Interviewer: The target is a response regulator transcription factor from Burkholderia glumae, possibly just one domain: MKILIIANHPIIKFGLKEIIGEIPGYDVIEIDELERRSLDLLSKQEFDIAIVDLPMSDQSSPIDFALIEDVSRNSPASEFIILTASDNPIALRKLDSLQPSGMVSKSDPLSCISEALGAISIGKRYHSPTVRKHLAIF

The starting design is a 70-residue minibinder: SLAFPAKSRKAAVELMFQVGASGGPPVSEEQKKDLREFRELLRERRRRSRSEEEREELERVIRELEEYLA

Structure prediction before any mutation:
Amino acid sequence: MKILIIANHPIIKFGLKEIIGEIPGYDVIEIDELERRSLDLLSKQEFDIAIVDLPMSDQSSPIDFALIEDVSRNSPASEFIILTASDNPIALRKLDSLQPSGMVSKSDPLSCISEALGAISIGKRYHSPTVRKHLAIF
Amino acid sequence: SLAFPAKSRKAAVELMFQVGASGGPPVSEEQKKDLREFRELLRERRRRSRSEEEREELERVIRELEEYLA
Repeated sequence: MKILIIANHPIIKFGLKEIIGEIPGYDVIEIDELERRSLDLLSKQEFDIAIVDLPMSDQSSPIDFALIEDVSRNSPASEFIILTASDNPIALRKLDSLQPSGMVSKSDPLSCISEALGAISIGKRYHSPTVRKHLAIF
Repeated sequence: SLAFPAKSRKAAVELMFQVGASGGPPVSEEQKKDLREFRELLRERRRRSRSEEEREELERVIRELEEYLA
């Protein structure tokens, strides 16, 4: 099963690769930034799951929902997990409206990524504890 | 790649992820000591690596960690 990691922070990519490397049957593919340069790499890459790390914007900038929409549009048969630094309930609700297979807060333990992958493997959606807490307000 | 002891590796990876999660709680001074020890393990792994690609990746990870600890 191929996992695409979309992240810019070297520390985050390293941590994700270490966690996924503990799970048999997963192969990791890295793309440095889907950013701006070429979203065509998504349409040329075959992957089963994408883990999309949403970097923290400055306080005046919203979460980059366009990146998530582009991933979903270019790989509609693939599952995706959003990794977010935002604990804002309104922002999390908007992210959830894109119907990700998993949503994990960076405030939660990194083991939540393994839990998300496990849930997706049996056809279930996953929200990490902090995400569940904030979405329950609605 | 060099294998870290399982318990030490898990704790260090969790701390590094916490560093990269800029919205999380600040890392304590005691945790910074653990991160400095992990940084030295990453430097050793970089030094022993036969892969230019792995060395470049480790260099970027170490640099980001150094910036955080500065």

How does it sit?

Designer: Structures and outcomes here are all computed, not measured. The binder's three helices gather around target Pro10, Ile11 and Phe14. Helix 1 also reaches target Ile12, Lys106 and Leu110, while salt bridges engage target Lys17, Glu18 and Glu22.

Interviewer: What do G20A and E53R do?

Designer: They are expected to enhance affinity, making this candidate the current lead. In helix 1, Ala20 adds a methyl against target Ile12, which glycine only grazed. In helix 3, Arg53 brushes target Glu30, where glutamate had no lasting contact. Either could be responsible.

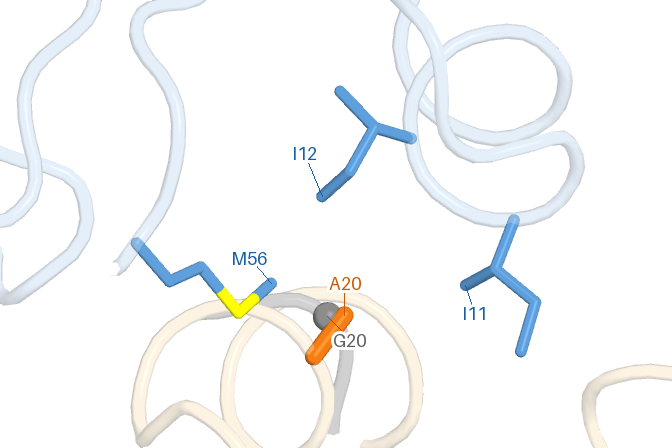
G20A beside target Ile11, Ile12 and Met56, with the old residue gray, the new orange and the target blue. Throughout, dashed lines are the polar contacts of just the one model drawn; the text follows the consensus of the predictions, so the two can differ.

Interviewer: And F17S with Q18Y, in helix 1?

Designer: That candidate is predicted to bind worse. Ser17 hydrogen-bonds to target Leu110's backbone but gives up phenylalanine's contacts with target Ile12, Leu16 and Lys106. Tyr18 loses glutamine's hydrogen bonds to the backbone of target Lys106 and Asp108.

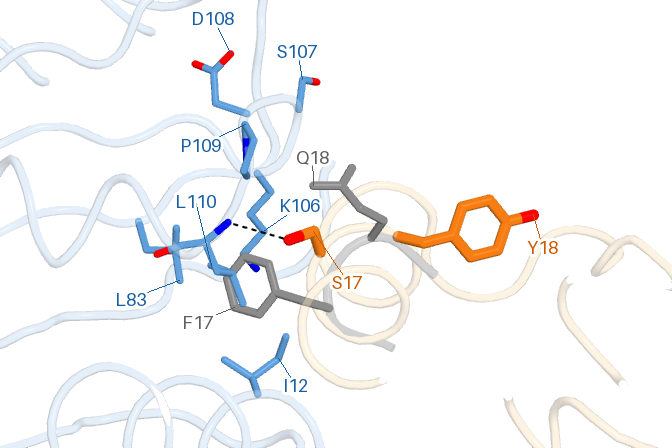
F17S and Q18Y near target Ile12, Lys106, Asp108 and Leu110.

Interviewer: What about F38W and E64D?

Designer: Binding is predicted to diminish sharply, and no reliable pose emerges. Phe38, in helix 2, lay against target Phe14; Glu64, in helix 3, hydrogen-bonded to target His9 and Ile11's backbone. Tryptophan may be too bulky, or aspartate too short.

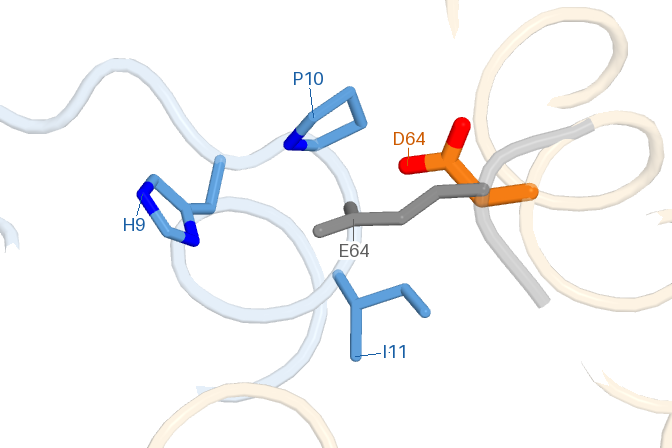
E64D beside target His9, Pro10 and Ile11.

Interviewer: How do M16A and F17Y fare?

Designer: They are predicted to boost binding and pass into the current lead. Ala16 still touches target Ile11. Tyr17 keeps a ring against target Ile12 and Leu110, though it leaves Leu16 and Lys106. Binder Glu14 gains contact with target Pro109 and a hydrogen bond to Leu110's backbone, so helix 1 may seat better.

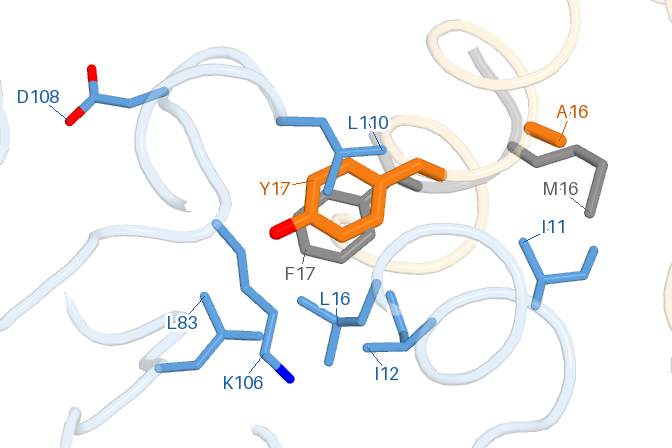
F17Y and M16A near target Ile11, Ile12 and Leu110.

Interviewer: Take L42V in helix 2 and V61L in helix 3.

Designer: The result is expected to be a weaker binder. Val42 retains target Phe14, and Leu61 adds target Ile11 to valine's Pro10 and Phe14. However, binder Glu64 loses both hydrogen bonds and binder Arg60 leaves target Pro10, perhaps displaced by the larger leucine.

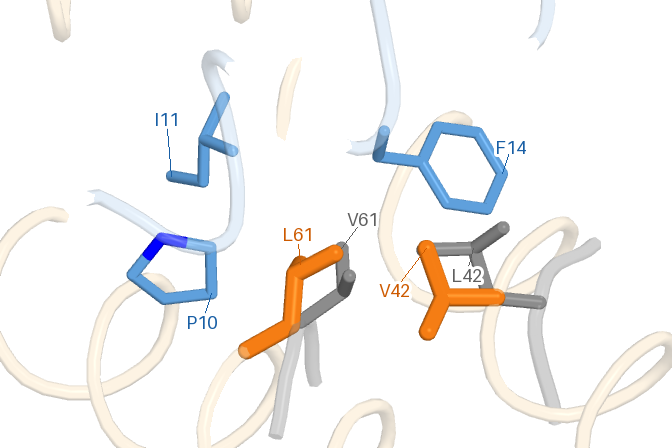
V61L and L42V with target Pro10, Ile11 and Phe14.

Interviewer: Suppose we make Y17R and L65W.

Designer: Much worse binding is predicted, without a dependable pose. Tyr17 covered target Ile12 and Leu110, and Leu65, in helix 3, met target Ile11. A charge or an oversized ring could each disrupt such nonpolar packing.

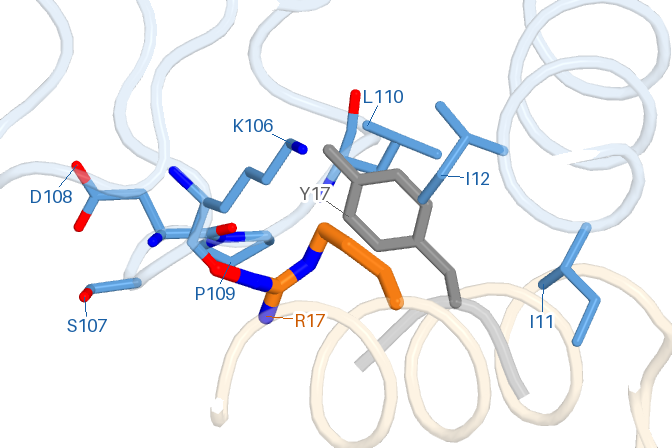
Y17R near target Ile12, Lys106 and Leu110.

Interviewer: What happens with E14R, A16G, L58V and Y68F?

Designer: Together they are expected to reduce affinity greatly. In helix 1, Arg14 loses target Pro109 and the hydrogen bond to Leu110, while Gly16 hardly reaches target Ile11. In helix 3, the shorter Val58 drops target Phe14, though Phe68 keeps target Ile11. The losses may add up.

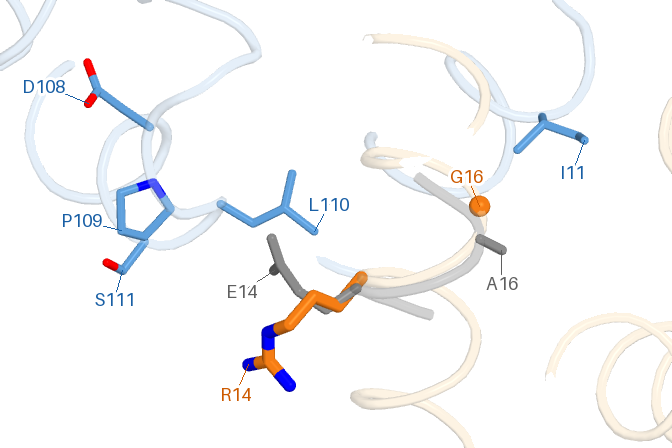
E14R and A16G near target Ile11, Pro109 and Leu110.

Interviewer: And A20I alone?

Designer: It is predicted to bind worse. Alanine touched target Ile11 and Ile12; isoleucine keeps only Ile11, which loses contact with binder Leu65 and Tyr68. Despite new contacts elsewhere, the branched side chain seems too large here.

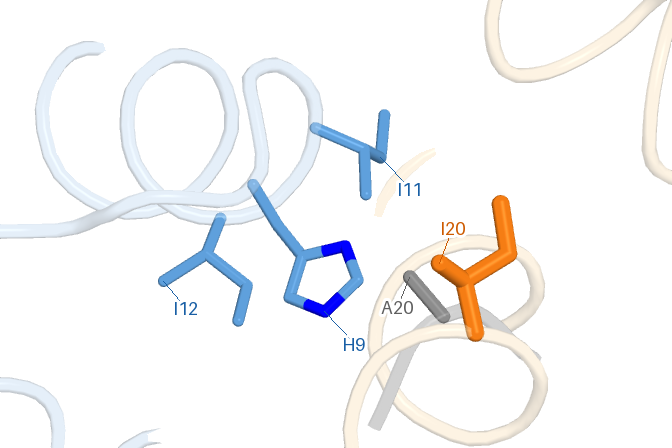
A20I beside target His9, Ile11 and Ile12.

Interviewer: How about V61N with E64D?

Designer: Expect a far weaker binder, with no trustworthy placement on the target. Asparagine puts a polar amide where valine met target Pro10 and Phe14, and aspartate may not reach glutamate's partners, target His9 and Ile11.

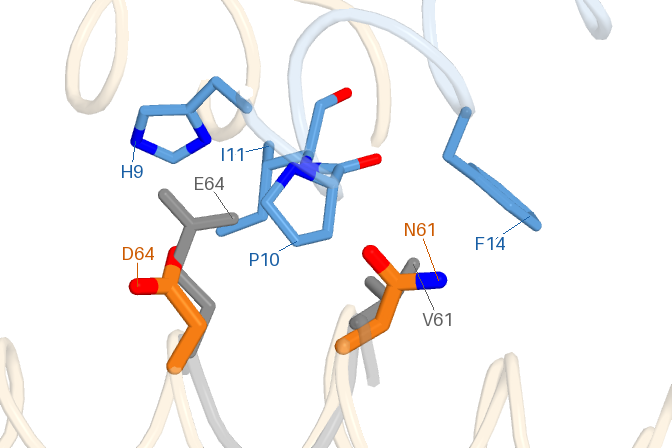
V61N and E64D near target His9, Pro10, Ile11 and Phe14.

Interviewer: What does A21E do in helix 1?

Designer: It is predicted to diminish binding. Glu21 trades alanine's contact with target Lys106 for Met56 and a hydrogen bond to His9. Meanwhile binder Ala20 lifts off target Ile11 and Ile12, which may cost more than the bond repays.

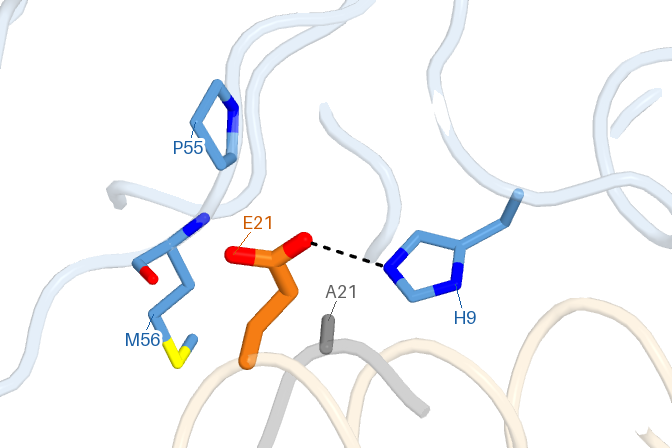
A21E near target His9, Pro55 and Met56, with the old binder overlaid on the new pose.

Interviewer: Consider A16V and Y17Q.

Designer: This candidate is predicted to bind far worse. Val16 spreads from target Ile11 to Ile12 and Leu110, the ring's former partners, while Gln17 hydrogen-bonds to target Asp108's backbone. The binder shifts, breaking its Glu14 hydrogen bond and its Lys10 salt bridge to target Glu22. Valine apparently cannot stand in for the ring.

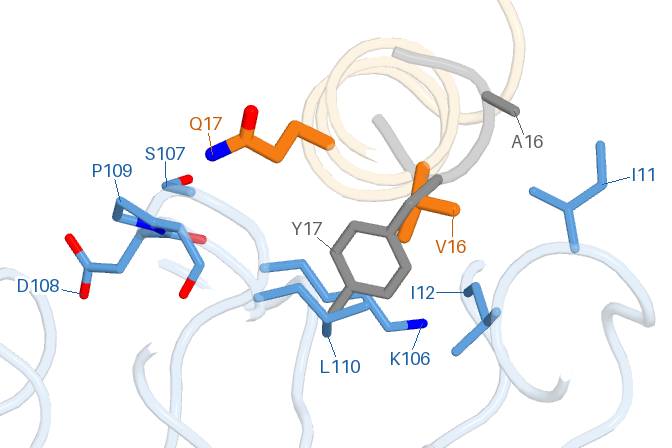
Y17Q and A16V near target Ile12, Asp108 and Leu110, with the old binder overlaid on the new pose.

Interviewer: And E14P with S22T, both in helix 1?

Designer: They are expected to reduce affinity. Pro14 abandons target Pro109 and Leu110, and proline can distort a helix. Thr22 loses serine's faint contact with target Met56. Binder Lys10 also parts from target Glu22.

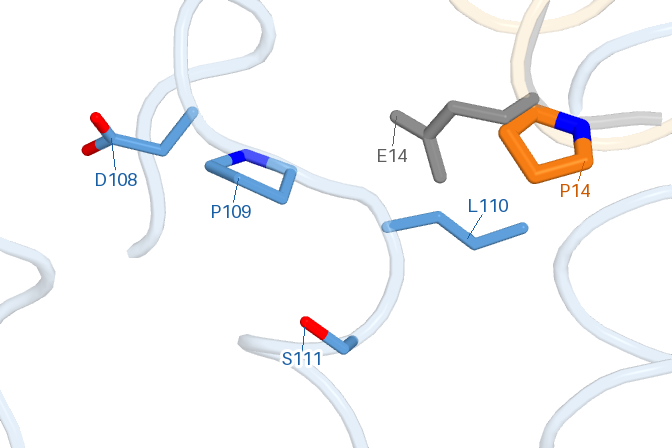
E14P beside target Asp108, Pro109, Leu110 and Ser111.

Interviewer: What of V61M by itself?

Designer: It is predicted to diminish binding severely. Methionine keeps target Pro10 and Phe14 and adds Ile11, but binder Glu14 loses target Pro109, binder Ala20 loses target Ile12, and binder Glu57 switches from target Lys17 to Lys13. The longer side chain probably unsettles the surrounding fit.

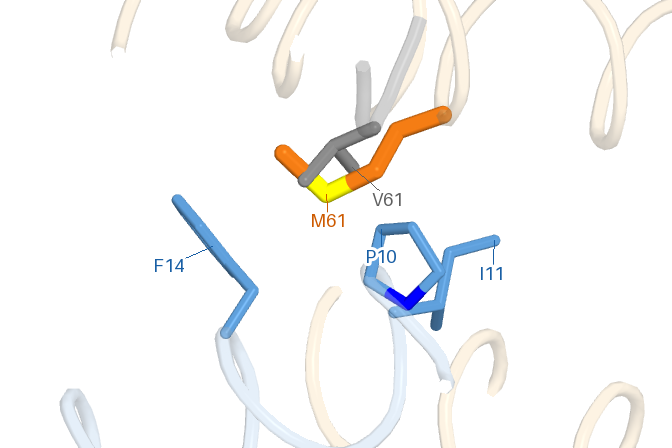
V61M with target Pro10, Ile11 and Phe14.

Interviewer: Now R53E and V61N?

Designer: That should be a much weaker binder, the predictions say. Neither residue at binder position 53 holds a steady contact. Asn61 hydrogen-bonds to target Ile11's backbone but loses Phe14, and binder Arg60 leaves target Pro10. A polar group seems ill-suited to this hydrophobic spot, though the charge reversal may contribute.

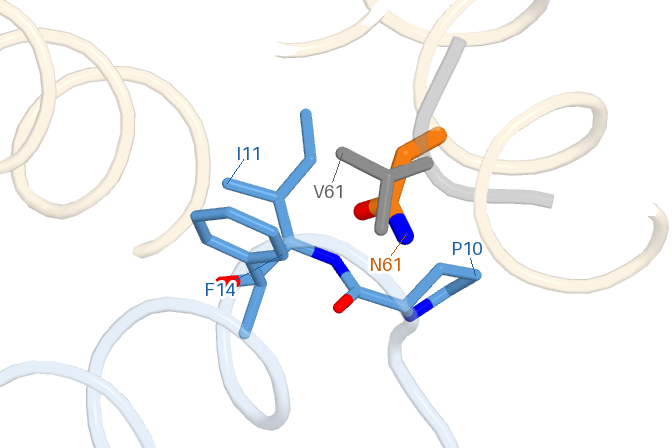
V61N with target Pro10, Ile11 and Phe14.

Interviewer: How do K10Y, E14R, F38K and R60K turn out?

Designer: They are expected to reduce affinity steeply. Tyr10 exchanges the salt bridge to target Glu22 for contact with Ile19 and Leu110. Arg14 loses target Pro109 and Leu110, and both Lys38 and binder Leu42 leave target Phe14. Lys60 keeps target Pro10. No single mutation can be blamed.

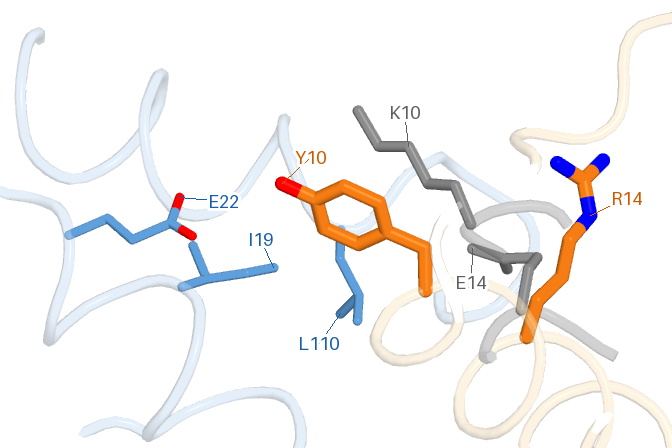
K10Y and E14R near target Ile19, Glu22 and Leu110, with the old binder overlaid on the new pose.

Interviewer: And V13L, in helix 1?

Designer: It is predicted to bind better and becomes the current lead. Valine touched only target Glu18; leucine also reaches Phe14, Gly15 and Leu110. It plausibly fills space over the glycine, outweighing binder Phe38's lost contact with target Phe14.

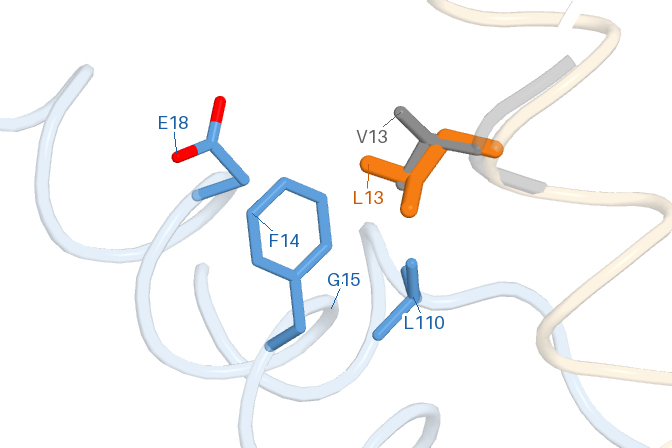
V13L with target Phe14, Gly15, Glu18 and Leu110.

Interviewer: What about K33R, L41Y, R60K and E64L?

Designer: This is expected to be a stronger binder, so it takes over as the current lead. Binder positions 33 and 41, in helix 2, have no stable target contact before or after. Lys60 stays on target Pro10. Leu64 swaps glutamate's hydrogen bonds for nonpolar contact with target Pro10 and Ile11, and binder Val61 gains target Ile11, though binder Ala20 loses target Ile12. Better hydrophobic coverage is plausible, but no mutation is isolated.

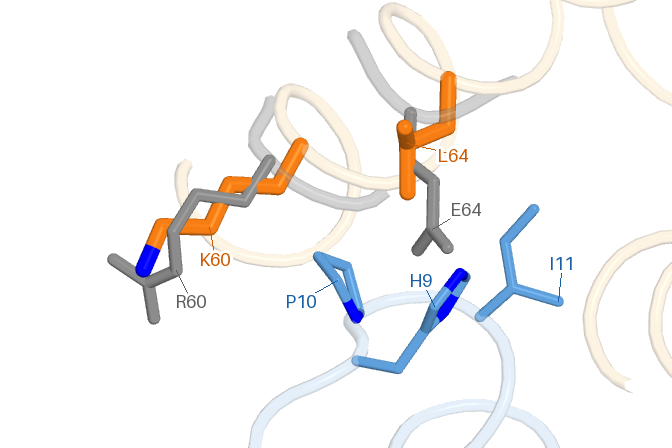
E64L and R60K beside target His9, Pro10 and Ile11.

Interviewer: Which design comes out best overall?

Designer: That last one, predicted to bind far better than the start, with a confidently modelled interface. It carries V13L, M16A, F17Y, G20A, K33R, L41Y, E53R, R60K and E64L: SLAFPAKSRKAALELAYQVAASGGPPVSEEQKRDLREFREYLRERRRRSRSEREREELEKVIRLLEEYLA

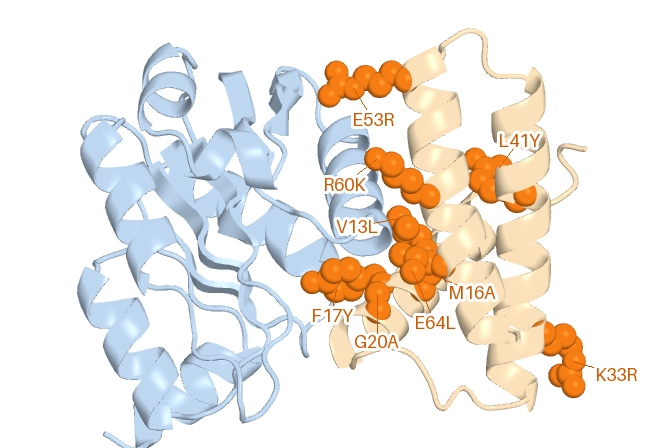
The final complex, with the target pale blue, the binder pale orange and the changed side chains as orange spheres.

Interviewer: So what does this target want?

Designer: The predictions favor nonpolar cover for target Pro10, Ile11 and Phe14, supplied by binder Leu13, Leu42, Leu58, Val61, Leu64, Leu65 and Tyr68. They favor an aromatic ring at binder position 17, against target Ile12 and Leu110, and alanines at 16, 20 and 21.

Around that core, binder Glu14 and Gln18 hydrogen-bond to the backbone of the target's Lys106–Leu110 stretch. Binder Lys10, Arg45, Arg53 and Glu57 pair with target Glu22, Glu18, Glu30 and Lys17, respectively.

The clearest things to avoid are isoleucine at binder position 20, glutamate at 21 and methionine at 61. Candidates with leucine or asparagine at 61, aspartate at 64, no ring at 17 or a replacement for Glu14 are also disfavored, although each carries other mutations. Extra bulk appears to pay only where it fills space without dislodging the surrounding interface.